# VH/VL binder against bacterial ribosomal protein uL18

Target, large ribosomal subunit protein uL18 from bacterial candidate phyla: MKQRTKQALRKRRQQRIRAKISGSEIRPRIAVFRSHQHLYVQFIDDTKGQTLVSASDKELENGTPIEKARQLGLIAAKKAQEKHIAQAVFDRSGYAYHGRVKAIAEGIREGGLQV

Starting design, VH then VL, each numbered sequentially from 1: VH: QVQLVQSGAEVKKPGSSVKVSCKASGGSISTRGISWVRQAPGQGLEWMGWILASFDVTNYAQKFQGRVIITADESSNTAYMELNSLKSEDTAVYYCAKAEKGKGSSDWLRSLFQFGIWGQGTMVTVSS VL: DIVLTQTPLSLPVSLGDQASISCRSSQSVVHSNGNTYLHWYLQKPGQSPKLLIYKVSNRASGVPDRFSGSGSGTDFTLKISRVEAEDLGVYFCSQVTLVLTLTFGAGTKLELK

Computed backbone of the complex, before any changes:
């Protein structure tokens, strides 16, 4: 068996195994980013490399970090609904699913998106 | 002290559009949102929709979806409500309303619907 | 959609009477954080509505203590311990949903006998 063929199959398998959750226009990928000071959420169409929705907690008033994260999720869901997005898939590869990341997901569901 | 001042009364024909303005003074329009509420003669209050300009978010009551457009101009501190395809049933007083500046709530977004500040109302009459 | 049903639609009173106005929601309006975003407004003739009670039982600034709100779940009440002439008008309850949509009750007219 050719060595090039084995390497190509192994690389393809690794890419499939290591592939992150992929988003589309109908079911975008939700990515969460944390800076030192702020929390950000994006809804991404990976098929076009396009961000469909973007929001941050920079202008949210009042509340604990968890409460702000939940409200950020609600805001992001409302923005997504304006673009006729009804569902999304959450990307867990960057951060543990607890605390603020979980609160964002809860806020998005409260806002009416299927996640 | 925050005040909301609305544009003057209008008389419109069926099929036309109306755009009502709501200028805030003594506070920013962009950070606490503006709701629009109407009241037909002798009738109750009807929420039409809301804008939170700081987040570029609008939300409309289902009844008005597709006919109402709510916008804000942060530079003039003014919100607008445009209602299209007017019918005689759209004859009403149109109010803008917002929450007062408040302290500490675990659900700040829903507190924005506690309308402590109202405009004076704008009568829109739709007649042929 | 959440429907708020107010009773009575008209409440004739004499000055000095106690008055009680009901607002019943078609489903629970208690938020998962334990808050209930149920508010009361008074609209006097020829005026804009004015916030009276917020979050069930909290009086807005400048509202006399003869006004009180109570209730939970789906059943809410506004009470006026001694009606005064300035209390006459139409009372509306309101609620906001988890998806940030708002509804009003149909109103209760408080008027002299």
């Amino acid at each position: 068996m050719k060595q090039r063929t084995k390497q190509a199959l192994r690389k393809r398998r690794q890419q499939r195994i290591r592939a992150k959750i992929s988003g589309s226009e109908i079911r975008p990928r939700i990515a969460v980013f944390r800076s030192h000071q702020h929390l950000y959420v994006q809804f991404i169409d990976d098929t076009k490399g396009q961000t469909l929705v973007s929001a941050s907690d920079k202008e949210l008033e009042n509340g604990t970090p968890i409460e702000k994260a939940r409200q950020l999720g609600l805001i992001a869901a409302k923005k997504a609904q304006e673009k006729h997005i009804a569902q999304a898939v959450f990307d867990r590869s960057g951060y543990a699913y607890h605390g603020r990341v979980k609160a964002i997901a809860e806020g998005i569901r409260e806002g009416g998106l299927q996640v | 002290q925050v005040q909301l001042v609305q544009s003057g009364a209008e008389v419109k024909k069926p099929g036309s559009s109306v755009k009502v303005s709501c200028k805030a003074s003594g506070g920013s329009i962009s950070t606490r949102g503006i709701s629009w509420v109407r009241q037909a003669p002798g009738q109750g209050l009807e929420w039409m929709g809301w804008i939170l300009a700081s987040f570029d978010v609008t939300n409309y009551a289902q009844k008005f979806q597709g006919r109402v457009i709510i916008t804000a101009d942060e530079s003039s501190n003014t919100a607008y409500m445009e209602l299209n395809s007017l019918k005689s049933e759209d004859t009403a007083v149109y109010y803008c309303a917002k929450a007062e500046k408040g302290k500490g709530s675990s659900d700040w977004l829903r507190s924005l619907f506690q309308f402590g500040i109202w405009g004076q109302g704008t009568m829109v009459t739709v007649s042929s | 959609d959440i429907v708020l049903t107010q009773t009575p639609l008209s409440l004739p009173v004499s000055l000095g009477d106690q008055a009680s106005i009901s607002c019943r929601s078609s489903q629970s309006v208690v938020h998962s954080n334990g808050n209930t975003y149920l508010h009361w407004y008074l609209q006097k003739p020829g005026q804009s509505p004015k916030l009276l009670i917020y979050k069930v039982s909290n009086r807005a600034s400048g509202v006399p203590d003869r006004f009180s709100g109570s209730g939970s779940g789906t059943d809410f009440t506004l009470k006026i311990s001694r009606v005064e002439a300035e209390d006459l008008g139409v009372y509306f309850c309101s609620q906001v949903t988890l998806v940030l949509t708002l509804t009003f009750g149909a109103g209760t007219k408080l008027e002299l006998k």

Every structure here is a computed model, and every change in binding is a structure prediction model's interface score for that variant, not a laboratory measurement.

Step 1. With isoleucine in place of VH Val57 and asparagine in place of VL Leu100, the association of this binder with the target was predicted to deteriorate sharply, so the parent stayed. Val57, in CDR-H2, had packed against the target's Ile75 and Lys79, and Leu100, in CDR-L3, against its Leu74. The model could not place the changed side chains reliably, so their new contacts are unknown. Polar asparagine is probably a poor partner for greasy Leu74, but the two substitutions were not separated.

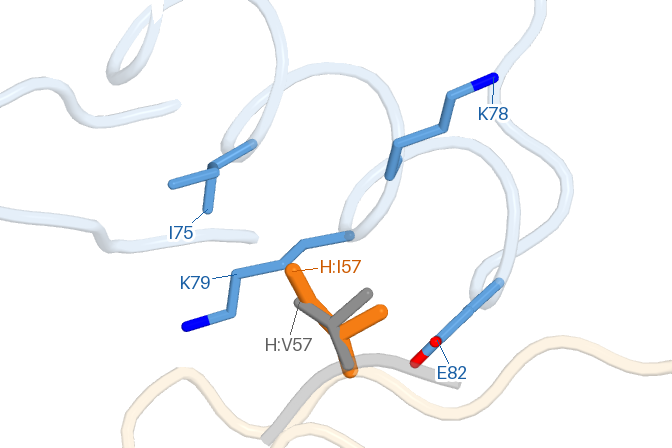
Close-up of isoleucine in place of VH Val57, with the old side chain gray, the new one orange and the target's Ile75, Lys78, Lys79 and Glu82 blue. In every panel, a dashed line is a polar contact in that particular model; the text follows the consensus of the predictions, so the two can differ.

Step 2. Arginine in place of VH Thr58 and arginine in place of VH Trp108, both within the binding region, were predicted to disfavor binding to the target, and neither was kept. Thr58, in CDR-H2, had hydrogen-bonded to the target's Glu82 through both backbone and side chain. Trp108, in CDR-H3, had packed on Leu60 and Glu61, with a backbone hydrogen bond to Gln71. No trustworthy placement came back for either arginine. Losing the aromatic ring at 108 may have mattered, since arginine's charge gains little from Leu60.

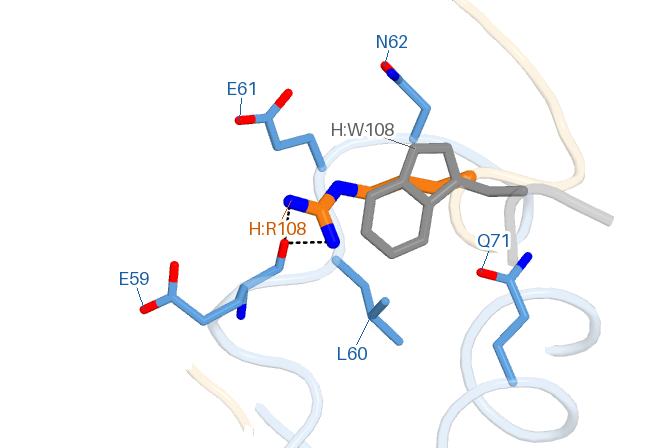
Close-up of arginine in place of VH Trp108, with the target's Glu59, Leu60, Glu61, Asn62 and Gln71.

Step 3. Predicted entry — leucine in place of VH Val57 and phenylalanine in place of VH Trp108, binder against the target: an improvement on the parent. Both substitutions were carried forward. Leu57 kept the packing on the target's Ile75 and Lys79 and added Lys78, as a longer greasy side chain plausibly could. Phe108 kept everything the tryptophan had: packing on Leu60 and Glu61, and the backbone hydrogen bond to Gln71. The gain belongs to the pair, not to either one alone.

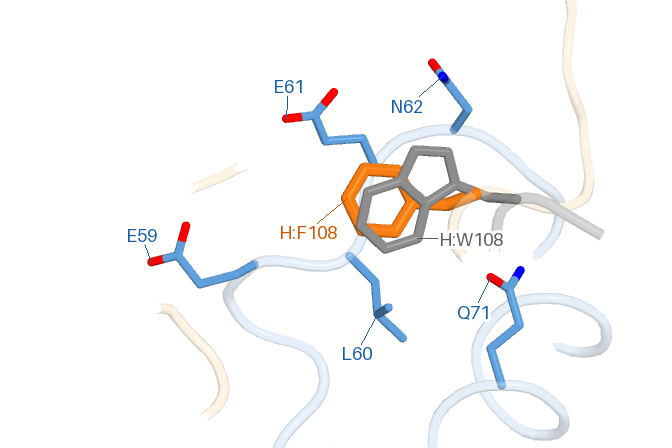
Close-up of phenylalanine in place of VH Trp108, with the target's Glu59, Leu60, Glu61, Asn62 and Gln71.

Step 4. Predicted affinity after phenylalanine in place of VH Leu109 and phenylalanine in place of VL Leu100 stood below that of the parent, which was retained. Leu109, in CDR-H3, had packed on the target's Gln71 and Ile75 and made a backbone hydrogen bond to Gln71; Phe109 kept the packing but lost the bond. Phe100 left Leu74 for Lys78, although VL Val99 then packed on Leu74. VH Arg110 also gained a salt bridge with Glu110. The bulkier rings may have disturbed a snug fit, at a cost these gains did not cover.

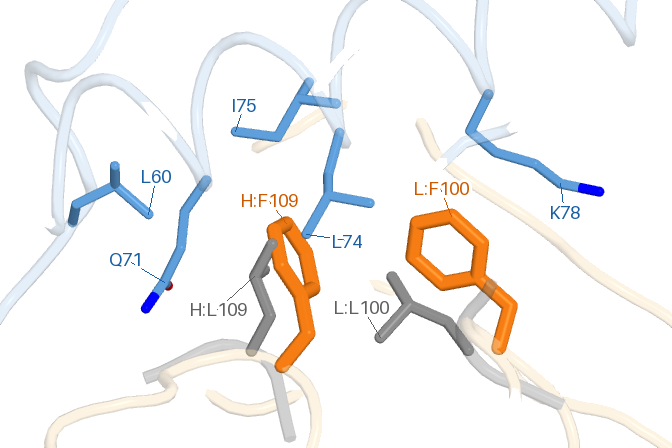
Close-up of phenylalanine in place of VH Leu109 and of VL Leu100, with the target's Leu60, Gln71, Leu74, Ile75 and Lys78.

Step 5. With aspartate in place of VH Thr58, histidine in place of VH Leu109 and proline in place of VL Leu98, the association of this binder with the target was predicted to deteriorate severely. The parent was unchanged. It had relied on Thr58 for hydrogen bonds to the target's Glu82 and on Leu109 for packing on Gln71 and Ile75, while Leu98, in CDR-L3, only grazed Leu74. The new side chains had no dependable position. Aspartate would bring negative charge near Glu82, a likely but unisolated contributor.

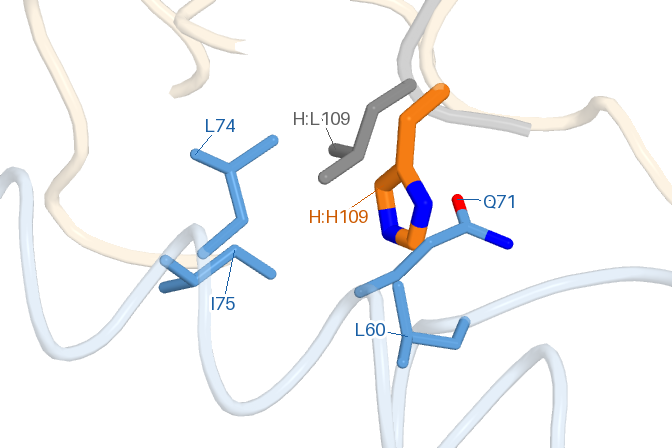
Close-up of histidine in place of VH Leu109, laid onto the earlier design's pose, with the target's Leu60, Gln71, Leu74 and Ile75.

Step 6. Phenylalanine in place of VH Ile29, valine in place of VH Leu57 and arginine in place of VL Leu98 were predicted to have a neutral influence on binding to the target, and the parent stood. Position 29, in CDR-H1, had no lasting contact before or after. Val57 let go of the target's Ile75 but still packed on Lys78 and Lys79. Arg98 formed a salt bridge with Glu110, as opposite charges would allow. Why that new bridge brought no overall gain is not clear from the contacts.

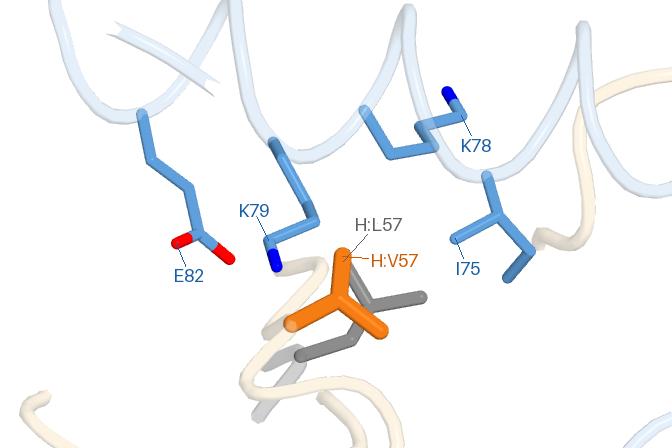
Close-up of valine in place of VH Leu57, with the target's Ile75, Lys78, Lys79 and Glu82.

Step 7. Predicted entry — tyrosine in place of VH Thr58 and valine in place of VL Ser32, binder against the target: a steep regression from the parent, which was kept. Tyr58 preserved the backbone hydrogen bond to the target's Glu82 but replaced the side-chain bond with packing. Ser32, in CDR-L1, had no steady contact, and Val32 merely brushed Arg70. VH Ser54 also lost its packing on Glu59. Tyrosine's bulk may have suited the place of a small threonine poorly.

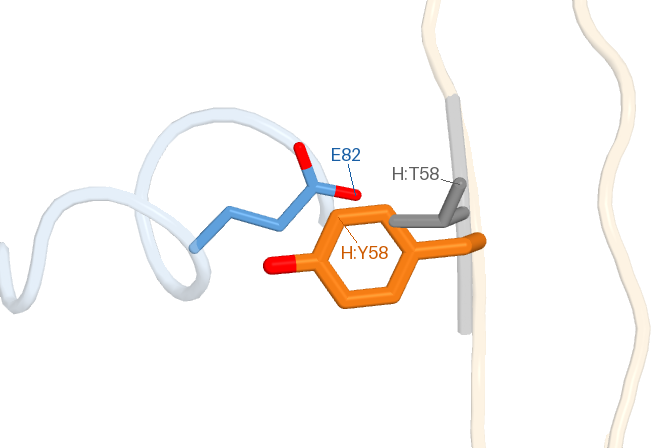
Close-up of tyrosine in place of VH Thr58, with the target's Glu82.

Step 8. Predicted affinity after lysine in place of VH Thr31, threonine in place of VH Ser54 and valine in place of VL Leu100 stood level with that of the parent, so nothing was carried forward. Lys31, in CDR-H1, made only slight contact with the target's Glu59 and Glu61, Thr54 packed on Glu59 as serine had, and Val100 lost Leu74. Elsewhere, VH Arg110 and VL His31 both reached Glu110, while Thr58 lost its side-chain hydrogen bond to Glu82. These gains and losses may have offset one another.

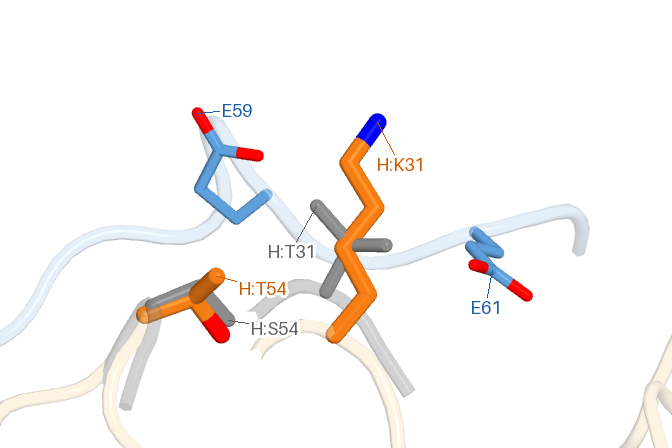
Close-up of threonine in place of VH Ser54 and lysine in place of VH Thr31, with the target's Glu59 and Glu61.

Step 9. With valine in place of VH Leu57, arginine in place of VL Leu98 and glycine in place of VL Val99, the association of this binder with the target was predicted to improve, and all three became part of the parent. Val57 again packed on the target's Lys78 and Lys79 without Ile75. Arg98 only skimmed Glu110 this time, but Gly99 made backbone hydrogen bonds to Lys78 and Glu110, and VH Arg110 formed a salt bridge with Glu110. The first two substitutions had been level in step 6 alongside Phe29, so glycine's small size may have helped.

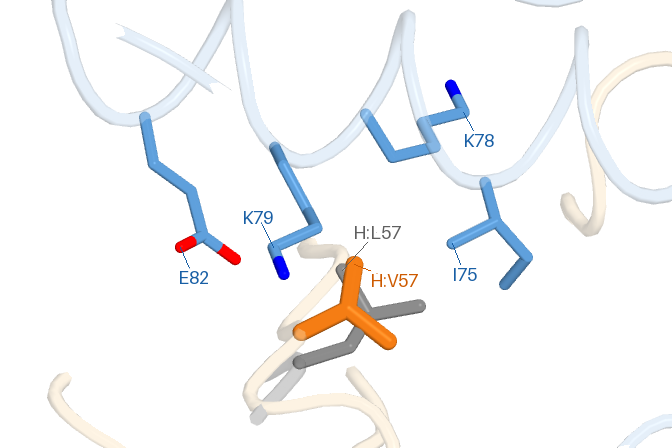
Close-up of valine in place of VH Leu57, with the target's Ile75, Lys78, Lys79 and Glu82.

Step 10. Valine in place of VH Phe55, tryptophan in place of VH Phe108 and lysine in place of VH Arg110 were predicted to disfavor binding to the target, and the parent remained. Phe55, in CDR-H2, had packed on the target's Glu59, Leu60 and Ile75; Val55 lost Leu60, plausibly because it is smaller. Trp108 stayed on Leu60 but exchanged Glu61 for Asn62. Lys110 preserved the salt bridge with Glu110, so that contact does not account for the drop.

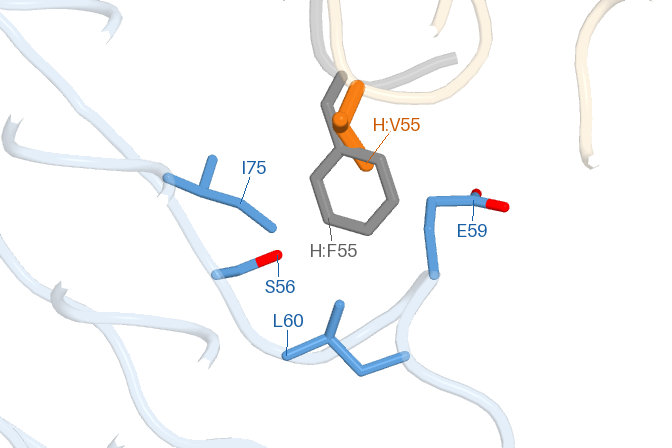
Close-up of valine in place of VH Phe55, with the target's Ser56, Glu59, Leu60 and Ile75.

Step 11. Predicted entry — tyrosine in place of VH Phe55 and glutamine in place of VH Gly104, binder against the target: an improvement on the parent, with both substitutions carried forward. Tyr55 kept the packing on the target's Glu59, Leu60 and Ile75, and its side chain added hydrogen bonds to the backbone of Ser56, Glu59 and Leu60. Gln104, in CDR-H3, made a backbone hydrogen bond to Asn62, which glycine had only touched. Tyrosine's polar hydroxyl on a greasy ring may explain part of the gain.

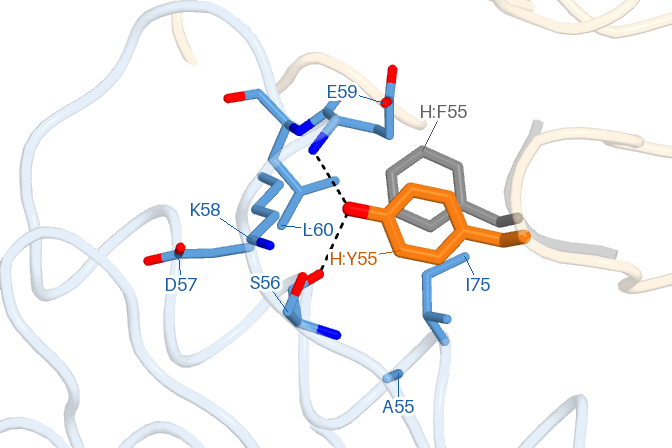
Close-up of tyrosine in place of VH Phe55, with the target's Ala55, Ser56, Asp57, Lys58, Glu59, Leu60 and Ile75.

Step 12. Predicted affinity after serine in place of VH Asp56, proline in place of VH Asp107 and arginine in place of VL Gly99 stood far below that of the parent, which was left as it was. Asp56 and Asp107 had made only light contact, but Gly99 had held the target's Lys78 and Glu110 through backbone hydrogen bonds, and Arg99 lost both. The whole binder moved on the target, and backbone hydrogen bonds from VH Tyr55, Gln104 and Ser106 disappeared. Arginine's bulk in glycine's place is one possible cause among three.

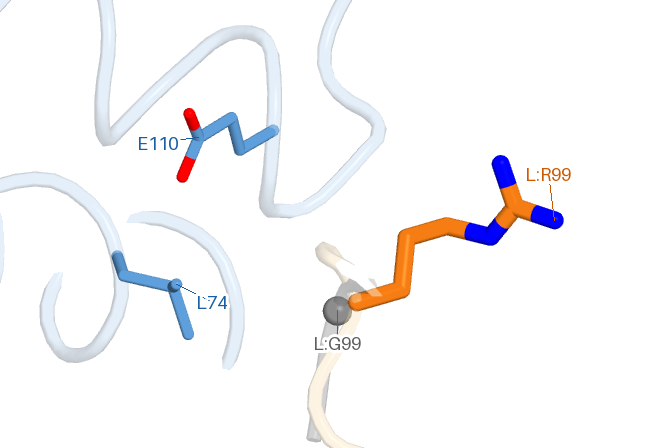
Close-up of arginine in place of VL Gly99, with the target's Leu74 and Glu110.

Step 13. With isoleucine in place of VH Tyr55 and tyrosine in place of VH Leu109, the association of this binder with the target was predicted to deteriorate greatly, and the parent did not change. Tyr55 had combined packing on the target's Glu59, Leu60 and Ile75 with hydrogen bonds to the backbone. Leu109 had packed on Leu60, Gln71, Leu74 and Ile75. Neither replacement could be located confidently. Isoleucine has no aromatic ring and no hydroxyl, which may have contributed.

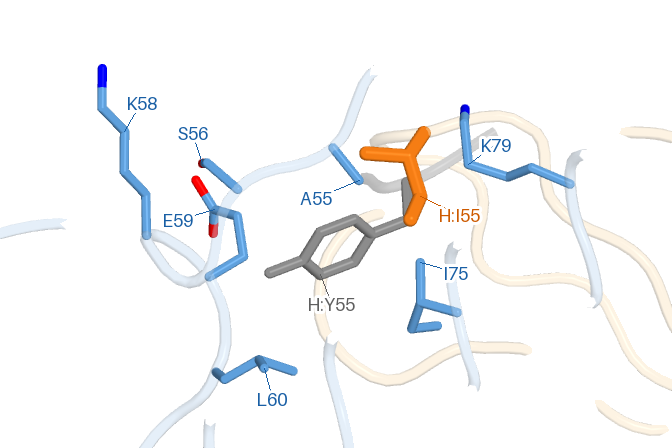
Close-up of isoleucine in place of VH Tyr55, laid onto the earlier design's pose, with the target's Ala55, Ser56, Lys58, Glu59, Leu60, Ile75 and Lys79.

Step 14. Phenylalanine in place of VH Tyr55 and valine in place of VL Gly99 were predicted to disfavor binding to the target strongly, so neither was adopted. Phe55 kept all the packing but lost the side-chain hydrogen bonds to the backbone of the target's Ser56, Glu59 and Leu60. Val99 kept its backbone bond to Lys78 and lost the one to Glu110, and VH Gln104 lost its bond to Asn62. The missing hydroxyl may have cost something, but this pair cannot show how much.

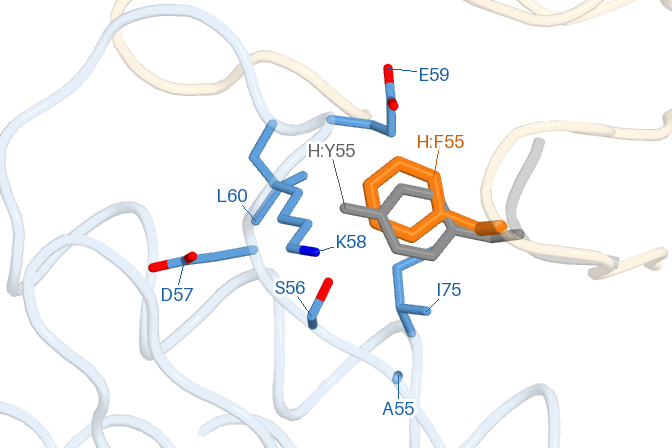
Close-up of phenylalanine in place of VH Tyr55, with the target's Ala55, Ser56, Asp57, Lys58, Glu59, Leu60 and Ile75.

Step 15. Predicted entry — asparagine in place of VH Tyr55, glycine in place of VL His31 and arginine in place of VL Leu100, binder against the target: a heavy regression from the parent, which was kept. Tyr55 and Leu100 had packed on the target, the latter on Leu74, while His31, in CDR-L1, barely reached Glu110. No reliable arrangement emerged for the replacements. Two greasy contacts had been exchanged for polar or charged side chains, a reasonable suspect.

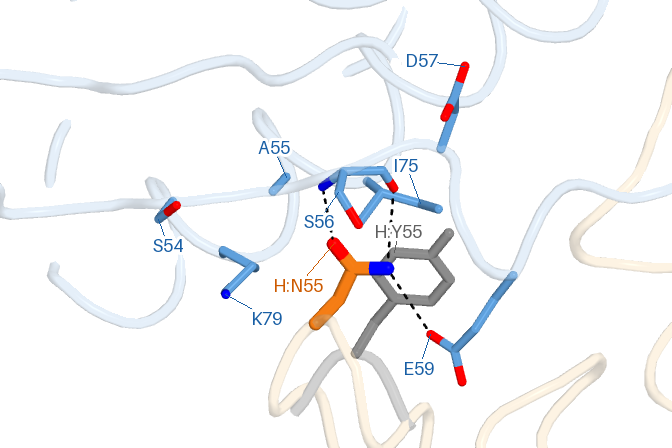
Close-up of asparagine in place of VH Tyr55, with the target's Ser54, Ala55, Ser56, Asp57, Glu59, Ile75 and Lys79.

Step 16. Predicted affinity after phenylalanine in place of VH Tyr55, aspartate in place of VH Ser105 and glycine in place of VL His31 stood above that of the parent, and all three were carried forward. Phe55 again kept the packing without the side-chain hydrogen bonds. Asp105, in CDR-H3, preserved the backbone bond to the target's Asn62, and Gly31 touched nothing steadily. VL Arg98 now formed the salt bridge with Glu110, replacing VH Arg110, though it also sat near the like-charged Arg70. That attraction may have helped, but the source of the gain is unresolved.

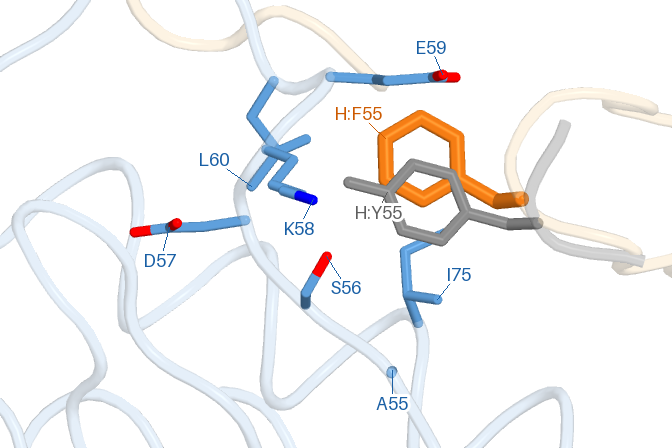
Close-up of phenylalanine in place of VH Tyr55, with the target's Ala55, Ser56, Asp57, Lys58, Glu59, Leu60 and Ile75.

Step 17. With proline in place of VH Asp105, valine in place of VH Phe108 and aspartate in place of VL Gly99, the association of this binder with the target was predicted to deteriorate drastically, leaving the parent in place. Pro105 lost the backbone hydrogen bond to the target's Asn62. Val108 lost its packing on Leu60 and Glu61 and its bond to Gln71, while Asp99 kept the bond to Lys78. Valine's smaller, ringless side chain probably covered less of Leu60, though it was not tested alone.

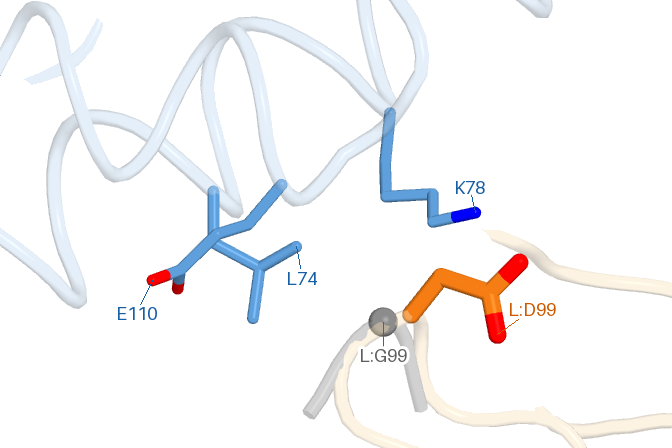
Close-up of aspartate in place of VL Gly99, with the target's Leu74, Lys78 and Glu110.

The best design overall was the one from step 16, predicted to bind far better than the start, with a confidently modelled interface.

Final design, VH then VL: VH: QVQLVQSGAEVKKPGSSVKVSCKASGGSISTRGISWVRQAPGQGLEWMGWILASFDVTNYAQKFQGRVIITADESSNTAYMELNSLKSEDTAVYYCAKAEKGKQDSDFLRSLFQFGIWGQGTMVTVSS VL: DIVLTQTPLSLPVSLGDQASISCRSSQSVVGSNGNTYLHWYLQKPGQSPKLLIYKVSNRASGVPDRFSGSGSGTDFTLKISRVEAEDLGVYFCSQVTRGLTLTFGAGTKLELK

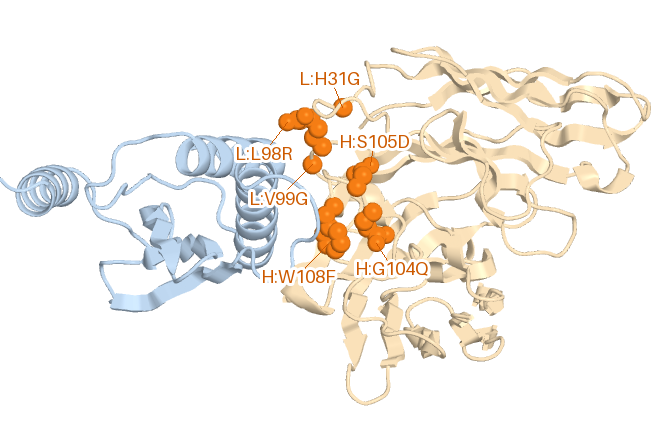
The whole final complex, with the target pale blue, the binder pale orange and the side chains that differ from the start as orange spheres.

What this target wants from a binder

The predictions favored an aromatic ring at VH 55, over the target's Glu59, Leu60 and Ile75. Phenylalanine and tyrosine both appeared in improved designs, while valine, isoleucine and asparagine appeared only in weaker ones. VH 108 also favored an aromatic side chain, with phenylalanine in the best design; arginine and valine fared badly in combinations. Leucine suited VH 109, where phenylalanine, histidine and tyrosine all came with losses. Threonine was best left at VH 58, beside Glu82, and VH 57 accepted valine or leucine.

In the light chain, the predictions favored arginine at 98 to meet Glu110, glycine at 99 and a greasy side chain at 100 near Leu74, where leucine served best and valine held level. Arginine, valine or aspartate in place of that glycine always accompanied a large predicted loss. Backbone hydrogen bonds from VH 104 to 106 to Asn62 and Gln71 also seemed worth protecting, and proline at 105 or 107 looked risky. Most substitutions were tried together, so these remain leanings, not proven rules.